# Reading a minibinder interface on a DUF5675 domain

Target, a DUF5675 domain-containing protein: MKLTVERFEYGTDYCIGRLYIDGVYFCYTLEDKVREVIGRPTVMWKVTGETAIPEGTYDLVIDYSPHFKKKLPHILDVPGFEGVRLHSGNSPKDTEGCILVGQTWSGNNFIGNSRLVFDSLFQRLSEALEPHQIQVKDSSP

Starting minibinder: GADEAADEAELERLEREFRALGWSVPDVTDASNDDLMAITQRGLRQIVARGQFDFERIDDLYNALEDVAVRRRARR

The two are predicted to dock like this:
């Protein structure tokens, strides 16, 4: 199953995107602030726990998270980041470098109905055949 | 039993809370997670149309509704 996050709203402490499943719109996403500087190593721009992952295409698996003590989608081999997951949450305080999912967005740093959307996404990933991938894309002129 | 009575009481509480916001909760007894997504999305549109609202409180109410629906579904 292929996920695509298309970022479109860049705030002072957040980034909003649209999540597509196999090219079909599914929900909104919330990430931390996009700080990536193309051509610079991650260490030069990353602020721990407050930075969105670099754009790219990553392998996606469901595995056990020691931090959350449950199985979650895990975004693999993200340069300069470890333990990057998809999970539920509503605002930047919940992200810590992960990607949150939600049903609704009203132009601010909050996404609503996050847990139910995540539970639906998790069920789809669990039922679909591997391999899975997630592509994260910044908006470009 | 006691678990069923607690869930019924929680549904009655949620119905009162949502009705105060302008939404009558439909029957969710057999709702899947996808059904609940559609139900709550429609409910949120009705709540927003009625005026000011607290998204964090509404999100908490939807989480509680999901919990009850899932528990009742699992017992049948």
């Amino acid at each position: 199953m292929k996920l695509t996050v298309e970022r479109f709203e860049y705030g002072t402490d957040y980034c909003i995107g649209r999540l597509y499943i196999d090219g079909v719109y599914f929900c909104y996403t919330l990430e931390d602030k996009v700080r990536e500087v193309i051509g610079r190593p991650t260490v030069m721009w990353k602020v721990t726990g407050e930075t969105a992952i670099p754009e790219g295409t990553y392998d996606l698996v469901i595995d056990y998270s020691p931090h959350f003590k449950k199985k979650l989608p895990h975004i693999l081999d993200v340069p300069g980041f470890e333990g990057v997951r998809l999970h539920s949450g509503n605002s930047p305080k919940d992200t810590e470098g992960c990607i949150l999912v939600g049903q609704t967005w009203s132009g601010n740093n909050f996404i609503g109905n996050s847990r139910l959307v995540f539970d639906s996404l998790f069920q789809r990933l669990s039922e679909a055949l591997e391999p899975h991938q997630i592509q994260v894309k910044d908006s470009s002129p | 039993g006691a678990d069923e009575a607690a869930d019924e009481a929680e549904l009655e509480r949620l119905e009162r809370e949502f009705r105060a916001l302008g939404w009558s909760v439909p029957d969710v007894t057999d709702a899947s997670n996808d059904d609940l997504m559609a139900i709550t999305q429609r409910g949120l549109r009705q709540i927003v149309a009625r005026g000011q609202f607290d998204f964090e409180r509404i999100d908490d109410l939807y989480n509680a509704l999901e919990d009850v629906a899932v528990r009742r579904r699992a017992r049948r």

The binder's second and third helices meet a target helix spanning Ser114 to Arg124, nearby loops bearing Asn90, Thr104, Ser106, Phe110 and Asn113, and the strand residue Phe26. Below, Phe26 and all residues from Asn90 onward are the target's; the rest, including every substituted position, are the binder's.

All structures and binding verdicts here come from computed predictions of the interface, not measurements. Each mutant is compared with the parent sequence, the best design so far, and its substitutions are kept only where stated.

## 1. N33D/T40I/Q41E

Q: On helix 2, Asn33 rests against target Leu116, Thr40 hydrogen-bonds to Asn113, and Gln41 grazes Gln103. What do these substitutions do?

A: They are predicted to be damaging, and the mutant has no reliable placement on the target. Isoleucine cannot make threonine's side-chain hydrogen bond, though the added negative charges could also be responsible.

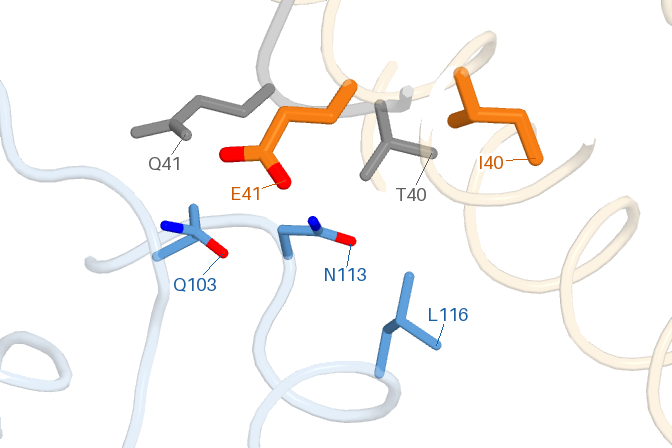
T40I/Q41E overlaid on the parent's pose near Gln103, Asn113 and Leu116, with old side chains gray, new ones orange and target residues blue. Here and below, any dashes link polar atoms that lie close in one sampled model; the discussion ignores those that don't recur across predictions.

## 2. D35E/L44D

Q: Asp35 has no lasting target contact, while Leu44 lies against target Thr104. How does making both positions acidic in this way fare?

A: The pair is expected to reduce affinity. With the binding mode uncertain, contacts cannot show which substitution is responsible.

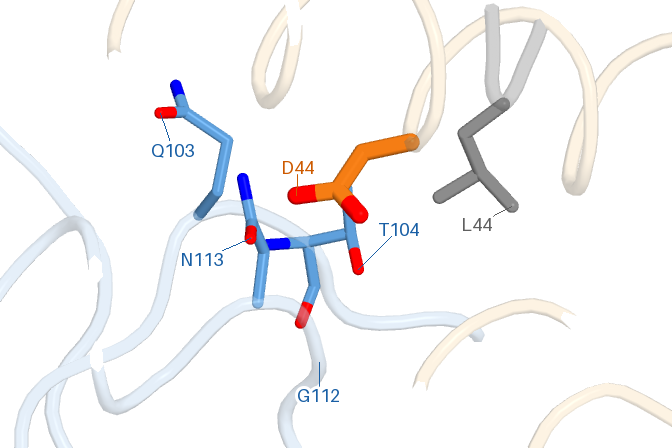
L44D overlaid on the parent's pose near target Gln103 and Thr104.

## 3. T40S/F55P

Q: Thr40 bonds to target Asn113, and Phe55, on helix 3, covers Ser106 and Phe110. What follows from serine and proline here?

A: The mutant is predicted to be damaging, with no convincing complex. Proline removes the aromatic ring and may distort the helix, while serine lacks the methyl group that could steady threonine's hydroxyl.

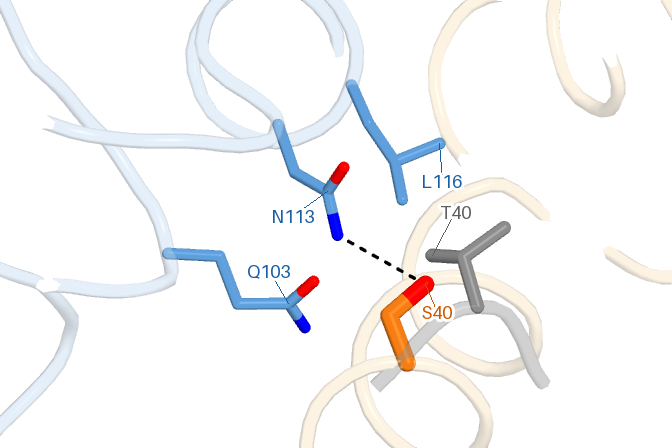
T40S beside target Gln103, Asn113 and Leu116.

## 4. A31V/E66Y

Q: Ala31 sits in a loop without steady target contact. Glu66 forms a salt bridge with target Arg115 and touches Leu116, close to the like-charged Asp119. What is the effect?

A: These substitutions are expected to enhance affinity greatly, and the mutant becomes the parent sequence. Tyr66 lies across Arg115, Leu116 and Asp119 and hydrogen-bonds to Asp119, plausibly replacing repulsion with attraction. Asp59 gains contact with Phe110 as Phe55 loses it, and Asn63 largely releases Arg115. Val31 makes no steady contact, but an indirect contribution cannot be excluded.

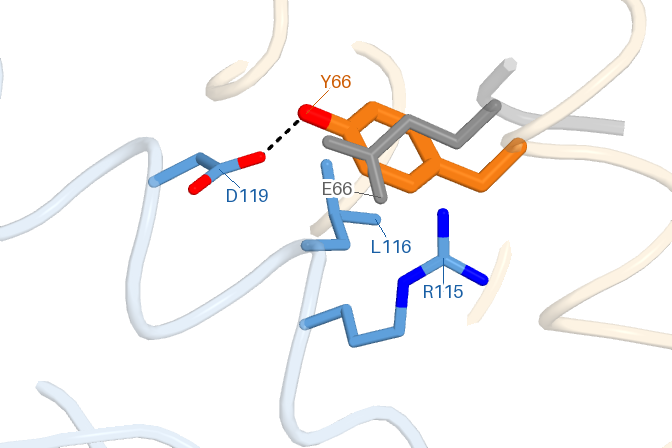
E66Y beside target Arg115, Leu116 and Asp119.

## 5. M37Q/D67W

Q: Met37 nestles against target Phe26, Leu116 and Val117, its backbone bonding to Gln103. Asp67 forms a salt bridge with Arg115. How do glutamine and tryptophan compare?

A: Together they are predicted to be severely damaging, leaving no dependable pose. A polar amide probably suits the hydrophobic patch poorly, and tryptophan cannot supply the charge pairing.

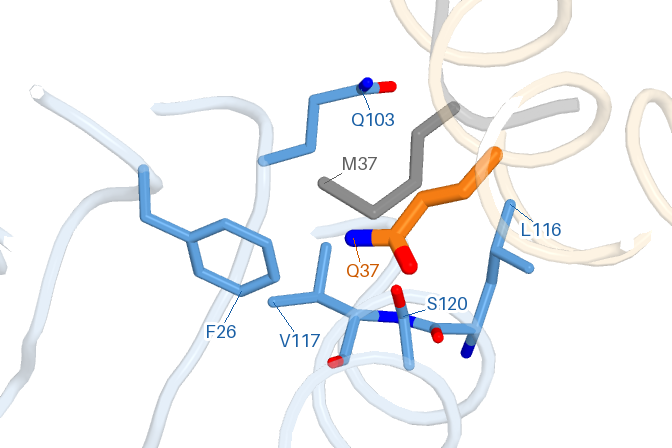
M37Q overlaid on the parent's pose near target Phe26, Leu116 and Val117.

## 6. M37F/T40L/F55L

Q: Met37 occupies the target's hydrophobic patch, Thr40 now bonds to Gln103 and Asn113, and Phe55 touches Ser106. What does this nonpolar set do?

A: A large reduction in affinity is expected, and the docking is uncertain. Leucine lacks threonine's hydroxyl, and a rigid ring may not fit where flexible methionine does.

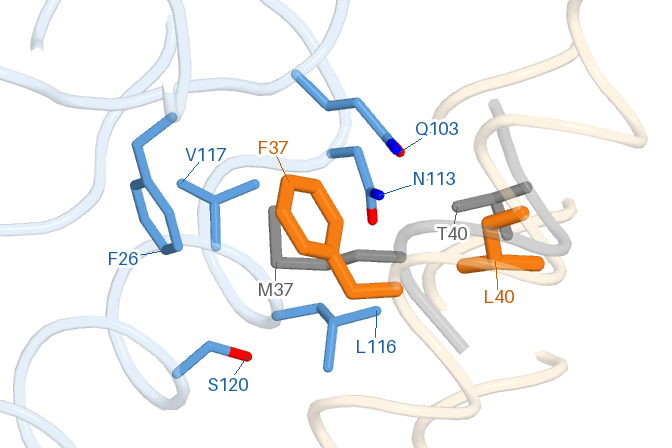
M37F/T40L near target Phe26, Gln103, Asn113 and Leu116.

## 7. F55E/E56K/Y66W

Q: Phe55 meets target Ser106, Glu56 meets Phe110, and Tyr66 spans Arg115, Leu116 and Asp119. How does this mutant compare?

A: It is predicted to be highly damaging. Trp66 keeps Leu116 and the Asp119 hydrogen bond but misses Arg115. Glu55 exchanges Ser106 for Phe110, and Lys56 only brushes Asn90 and Phe110. Poorer packing at either end of this stretch could explain the decline.

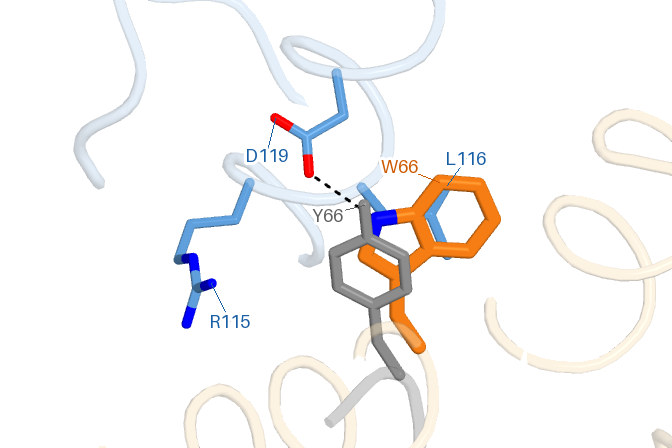
Y66W beside target Arg115, Leu116 and Asp119.

## 8. N33D/D34E/Y66E

Q: Asn33 touches target Leu116, Asp34 bonds to Ser120 and pairs with Arg124, and Tyr66 bonds to Asp119. What happens with these acidic replacements?

A: Affinity is expected to fall sharply, and no trustworthy complex emerges. Glu66 would restore the like charge near Asp119. However, the starting design docks with Glu66, so the other substitutions may add to the harm.

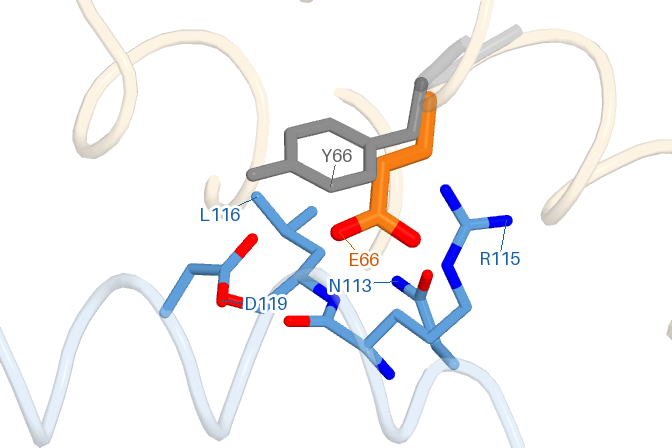
Y66E overlaid on the parent's pose near target Arg115, Leu116 and Asp119.

## 9. T40S/D67E

Q: Thr40 bonds to target Gln103 and Asn113, and Asp67 pairs with Arg115. What comes of changing their size while keeping their functional groups?

A: The combination is predicted to be very damaging, with no settled pose. These polar contacts may need exact geometry, although either substitution could be responsible.

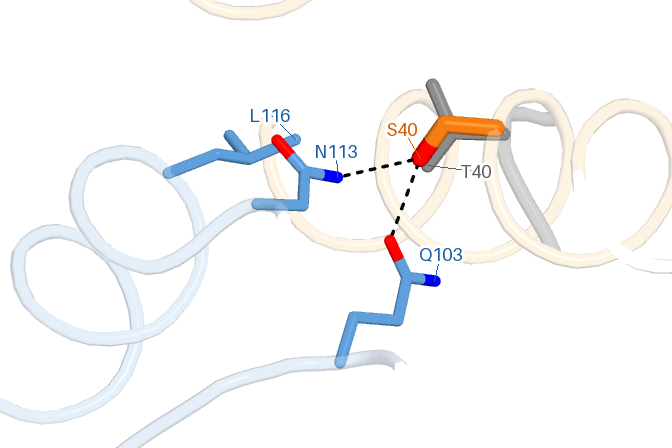
T40S near target Gln103, Asn113 and Leu116.

## 10. L36W/N63E

Q: Leu36 leans on target Leu116, and Asn63 just reaches Arg115. What do a larger ring and a new charge bring?

A: They are expected to reduce affinity substantially. Trp36 still meets Leu116 and Glu63 gains a salt bridge with Arg115, but Tyr62 loses Asn113. Tryptophan's bulk may displace its neighbours, though the contacts alone explain little of so large a drop.

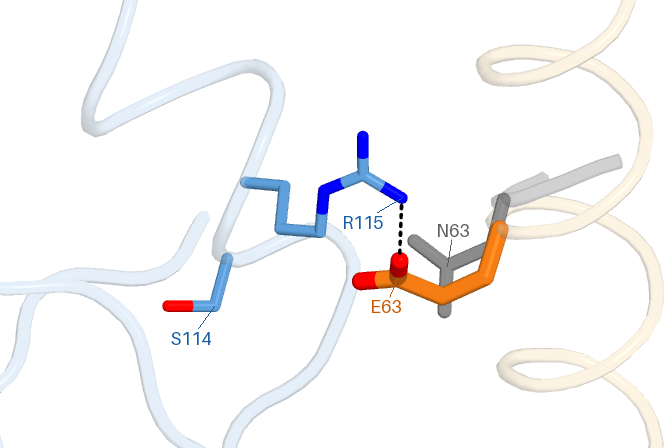
N63E beside target Ser114 and Arg115.

## 11. D34W/Y62I/Y66I

Q: Asp34 engages target Ser120 and Arg124, Tyr62 rests on Asn113, and Tyr66 reaches Arg115, Leu116 and Asp119. How do hydrophobic replacements fare?

A: Severe damage is predicted, and the binder's position becomes uncertain. Tryptophan cannot form the salt bridge, and isoleucine offers neither tyrosine's flat face nor its hydroxyl, so several losses may combine.

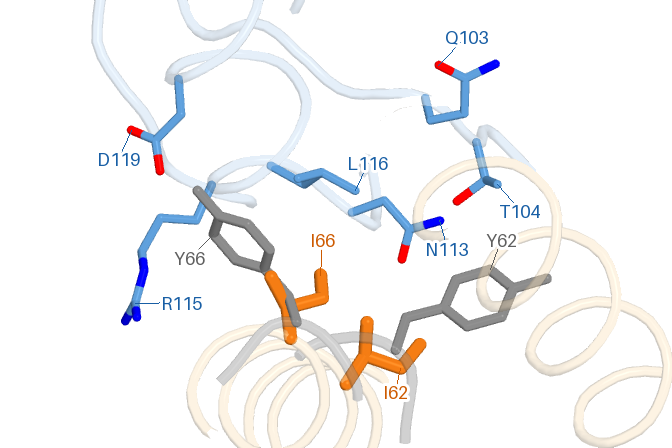
Y62I/Y66I near target Asn113, Arg115, Leu116 and Asp119.

## 12. L36F/M37L/F55W

Q: Leu36 contacts target Leu116, Met37 contacts Phe26, Leu116 and Val117, and Phe55 contacts Ser106. What results from reshaping these hydrophobic side chains?

A: Affinity is expected to drop steeply. Phe36 and Leu37 retain the old contacts, Leu37 adds packing against Gln103, and Trp55 extends to Thr104 and Phe110. Tyr66 loses Arg115, which hints at a shifted fit, but the contacts give no clear explanation.

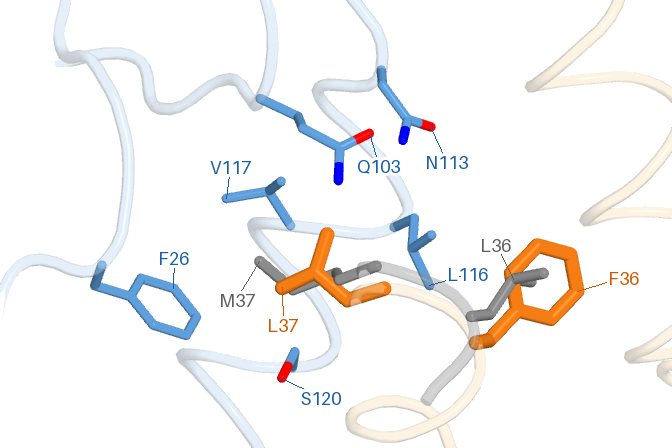
L36F/M37L near target Phe26, Gln103, Leu116 and Val117.

## 13. F55M/E56D

Q: Phe55 lies against target Ser106 and Glu56 against Phe110. What do methionine and a shorter acid do?

A: They are predicted to be tolerated, with about the same result as the parent sequence, which stays. Met55 reaches Thr104 as well as Ser106, perhaps offsetting Asp56's faint contact with Phe110 and the loss of Asp59's hydrogen bond to Asn90.

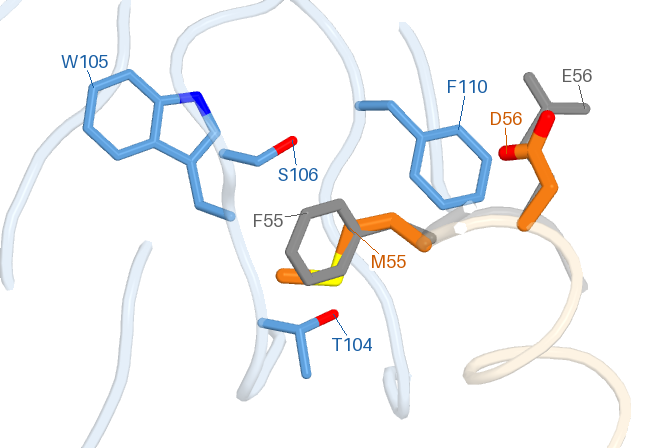
F55M/E56D beside target Thr104, Ser106 and Phe110.

## 14. L44D/I47L/E56Q

Q: Leu44 touches target Thr104, Ile47 has no persistent target contact, and Glu56 touches Phe110. How does this combination fare?

A: It is predicted to be advantageous and becomes the parent sequence. Asp44 keeps contact with Thr104 and hydrogen-bonds to it and Gln103, which plausibly suits this polar loop. Gln56 stays against Phe110, Phe55 regains it, and Leu47 makes no steady contact. The backbone bond to Gln103 passes from Met37 to Thr40. Since L44D also appears in the unfavorable mutant 2, any benefit seems to depend on the accompanying sequence.

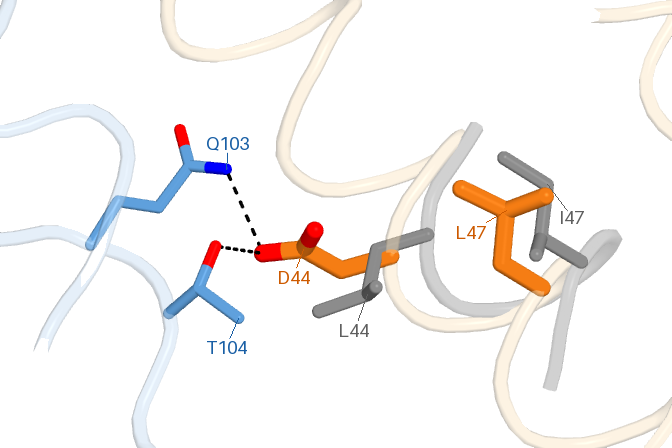
L44D/I47L near target Gln103 and Thr104.

## 15. Q41H/F55Y/D59Q

Q: Gln41 now presses on target Gln103, and Phe55 on Thr104, Ser106 and Phe110. Asp59 touches Phe110 and hydrogen-bonds to Asn90 and the Asn113 backbone. What changes?

A: The mutant is expected to reduce affinity markedly. His41 scarcely reaches Gln103, and Tyr55 bonds to the Ser106 backbone but leaves Thr104. Gln59 keeps the Asn113 bond and meets Gly112, yet loses Phe110 and merely touches Asn90. A short carboxylate may fit these loops better.

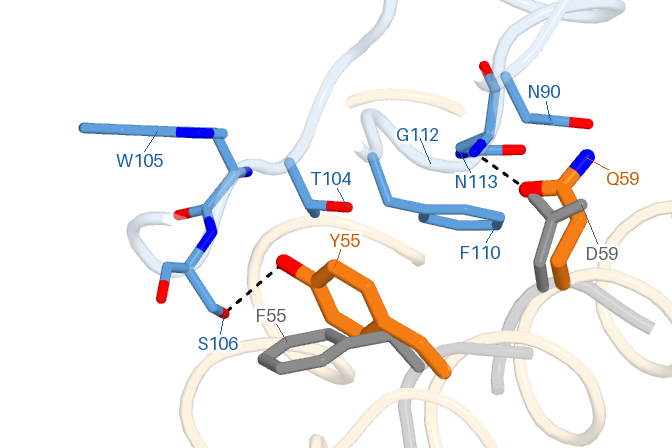
F55Y/D59Q near target Asn90, Ser106, Phe110 and Asn113.

## 16. M37F/F55T/D67Y

Q: Met37 sits against target Phe26, Leu116 and Val117, Phe55 covers the loop around Ser106, and Asp67 pairs with Arg115. What is the outcome?

A: Heavy damage is predicted, without a credible pose. Phenylalanine may crowd the hydrophobic patch, threonine offers less surface to the loop, and tyrosine cannot form the salt bridge.

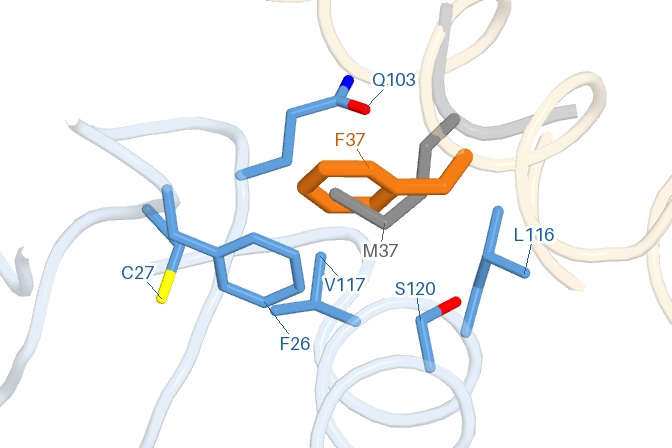
M37F overlaid on the parent's pose near target Phe26, Leu116 and Val117.

## 17. F55M/D59L

Q: Phe55 contacts target Thr104, Ser106 and Phe110, while Asp59 bonds to Asn90 and Asn113. How do methionine and leucine serve?

A: This pair is expected to reduce affinity greatly, and its placement is unresolved. Met55 is tolerated in mutant 13, albeit in another background, so suspicion falls on Leu59, whose side chain cannot hydrogen-bond.

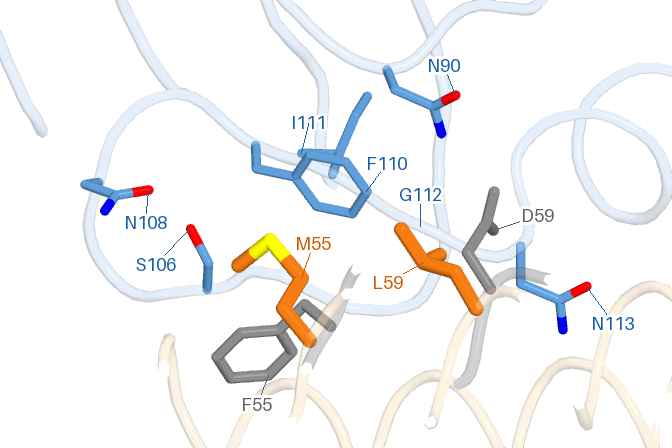
F55M/D59L overlaid on the parent's pose near target Asn90, Ser106, Phe110 and Asn113.

## 18. N33I/M37R/D59S

Q: Asn33 borders target Leu116, Met37 fills the patch by Phe26, and Asp59 links Asn90 with Asn113. What do these replacements do?

A: They are predicted to be strongly damaging, and no reliable complex forms. Arginine would bring charge into a hydrophobic patch, and serine may be too short to bridge the loops.

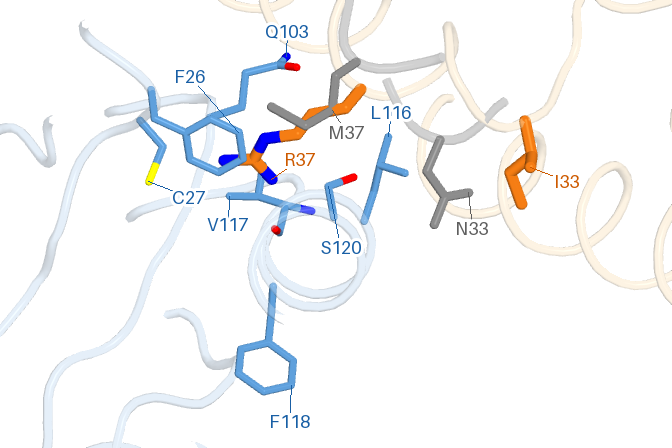
N33I/M37R overlaid on the parent's pose near target Phe26, Leu116 and Val117.

## 19. F55A/D67L

Q: Phe55 spreads over target Thr104, Ser106 and Phe110, and Asp67 pairs with Arg115. What is the effect of alanine and leucine?

A: A reduction in affinity is expected. Ala55 retains only Phe110, and Leu67 has no lasting contact. Gln103 regains Met37's backbone bond but loses Thr40's, along with Gln41's packing and Asp44's hydrogen bond. Losing both ring and salt bridge may loosen the wider interface.

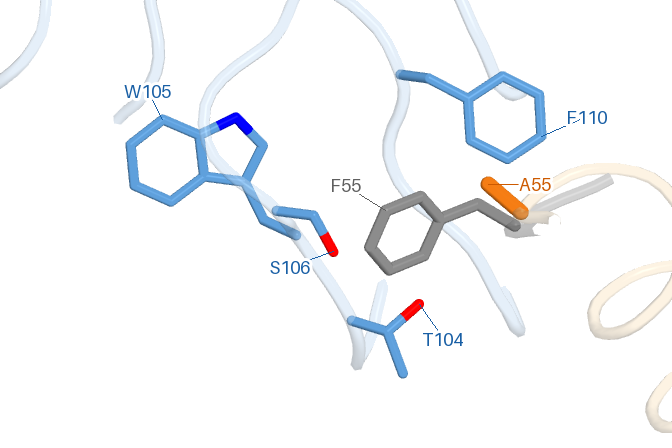
F55A near target Thr104, Ser106 and Phe110.

## What the target wants from a binder

The best design is mutant 14, carrying A31V/L44D/I47L/E56Q/E66Y. Its interface is modelled with confidence and is predicted to be far better than the starting one.

Final sequence: GADEAADEAELERLEREFRALGWSVPDVTDVSNDDLMAITQRGDRQLVARGQFDFQRIDDLYNALYDVAVRRRARR

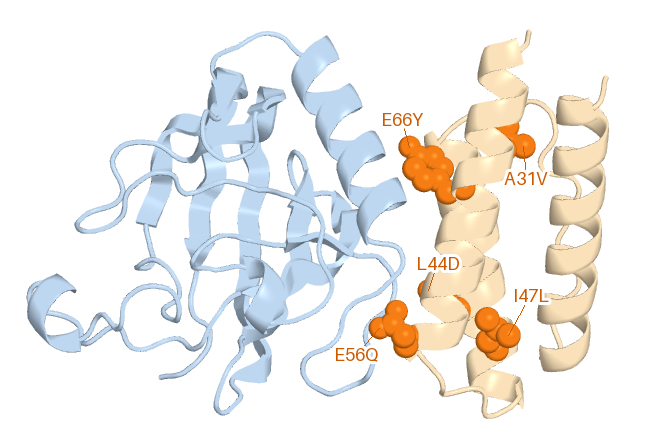
The final complex, with the target pale blue, the binder pale orange and side chains that differ from the start as orange spheres.

Every mutant combines substitutions, so preferences at single positions remain inferences. On binder helix 2, the predictions favor flexible, nonpolar Met37 against target Phe26, Leu116 and Val117, with Asn33 and Leu36 flanking Leu116. Polar side chains suit the neighbouring loops: Thr40 for Gln103 and Asn113, Gln41 for Gln103 and, in this background, Asp44 for Gln103 and Thr104.

On helix 3, they favor a sizeable hydrophobic residue at 55, phenylalanine or possibly methionine, with Gln56 against target Phe110. Asp59 bridges Asn90 and Asn113, Tyr62 rests on Asn113, and Tyr66 supplies a ring and a hydrogen-bond donor beside Asp119. Asp34 and Asp67 pair with target Arg124 and Arg115, respectively.

The predictions disfavor mutants that put an acid at 66, enlarge 36, remove the charge at 67, or replace Met37, Thr40 or Asp59, even with similar residues. Extra bulk or a new salt bridge does not by itself improve predicted binding.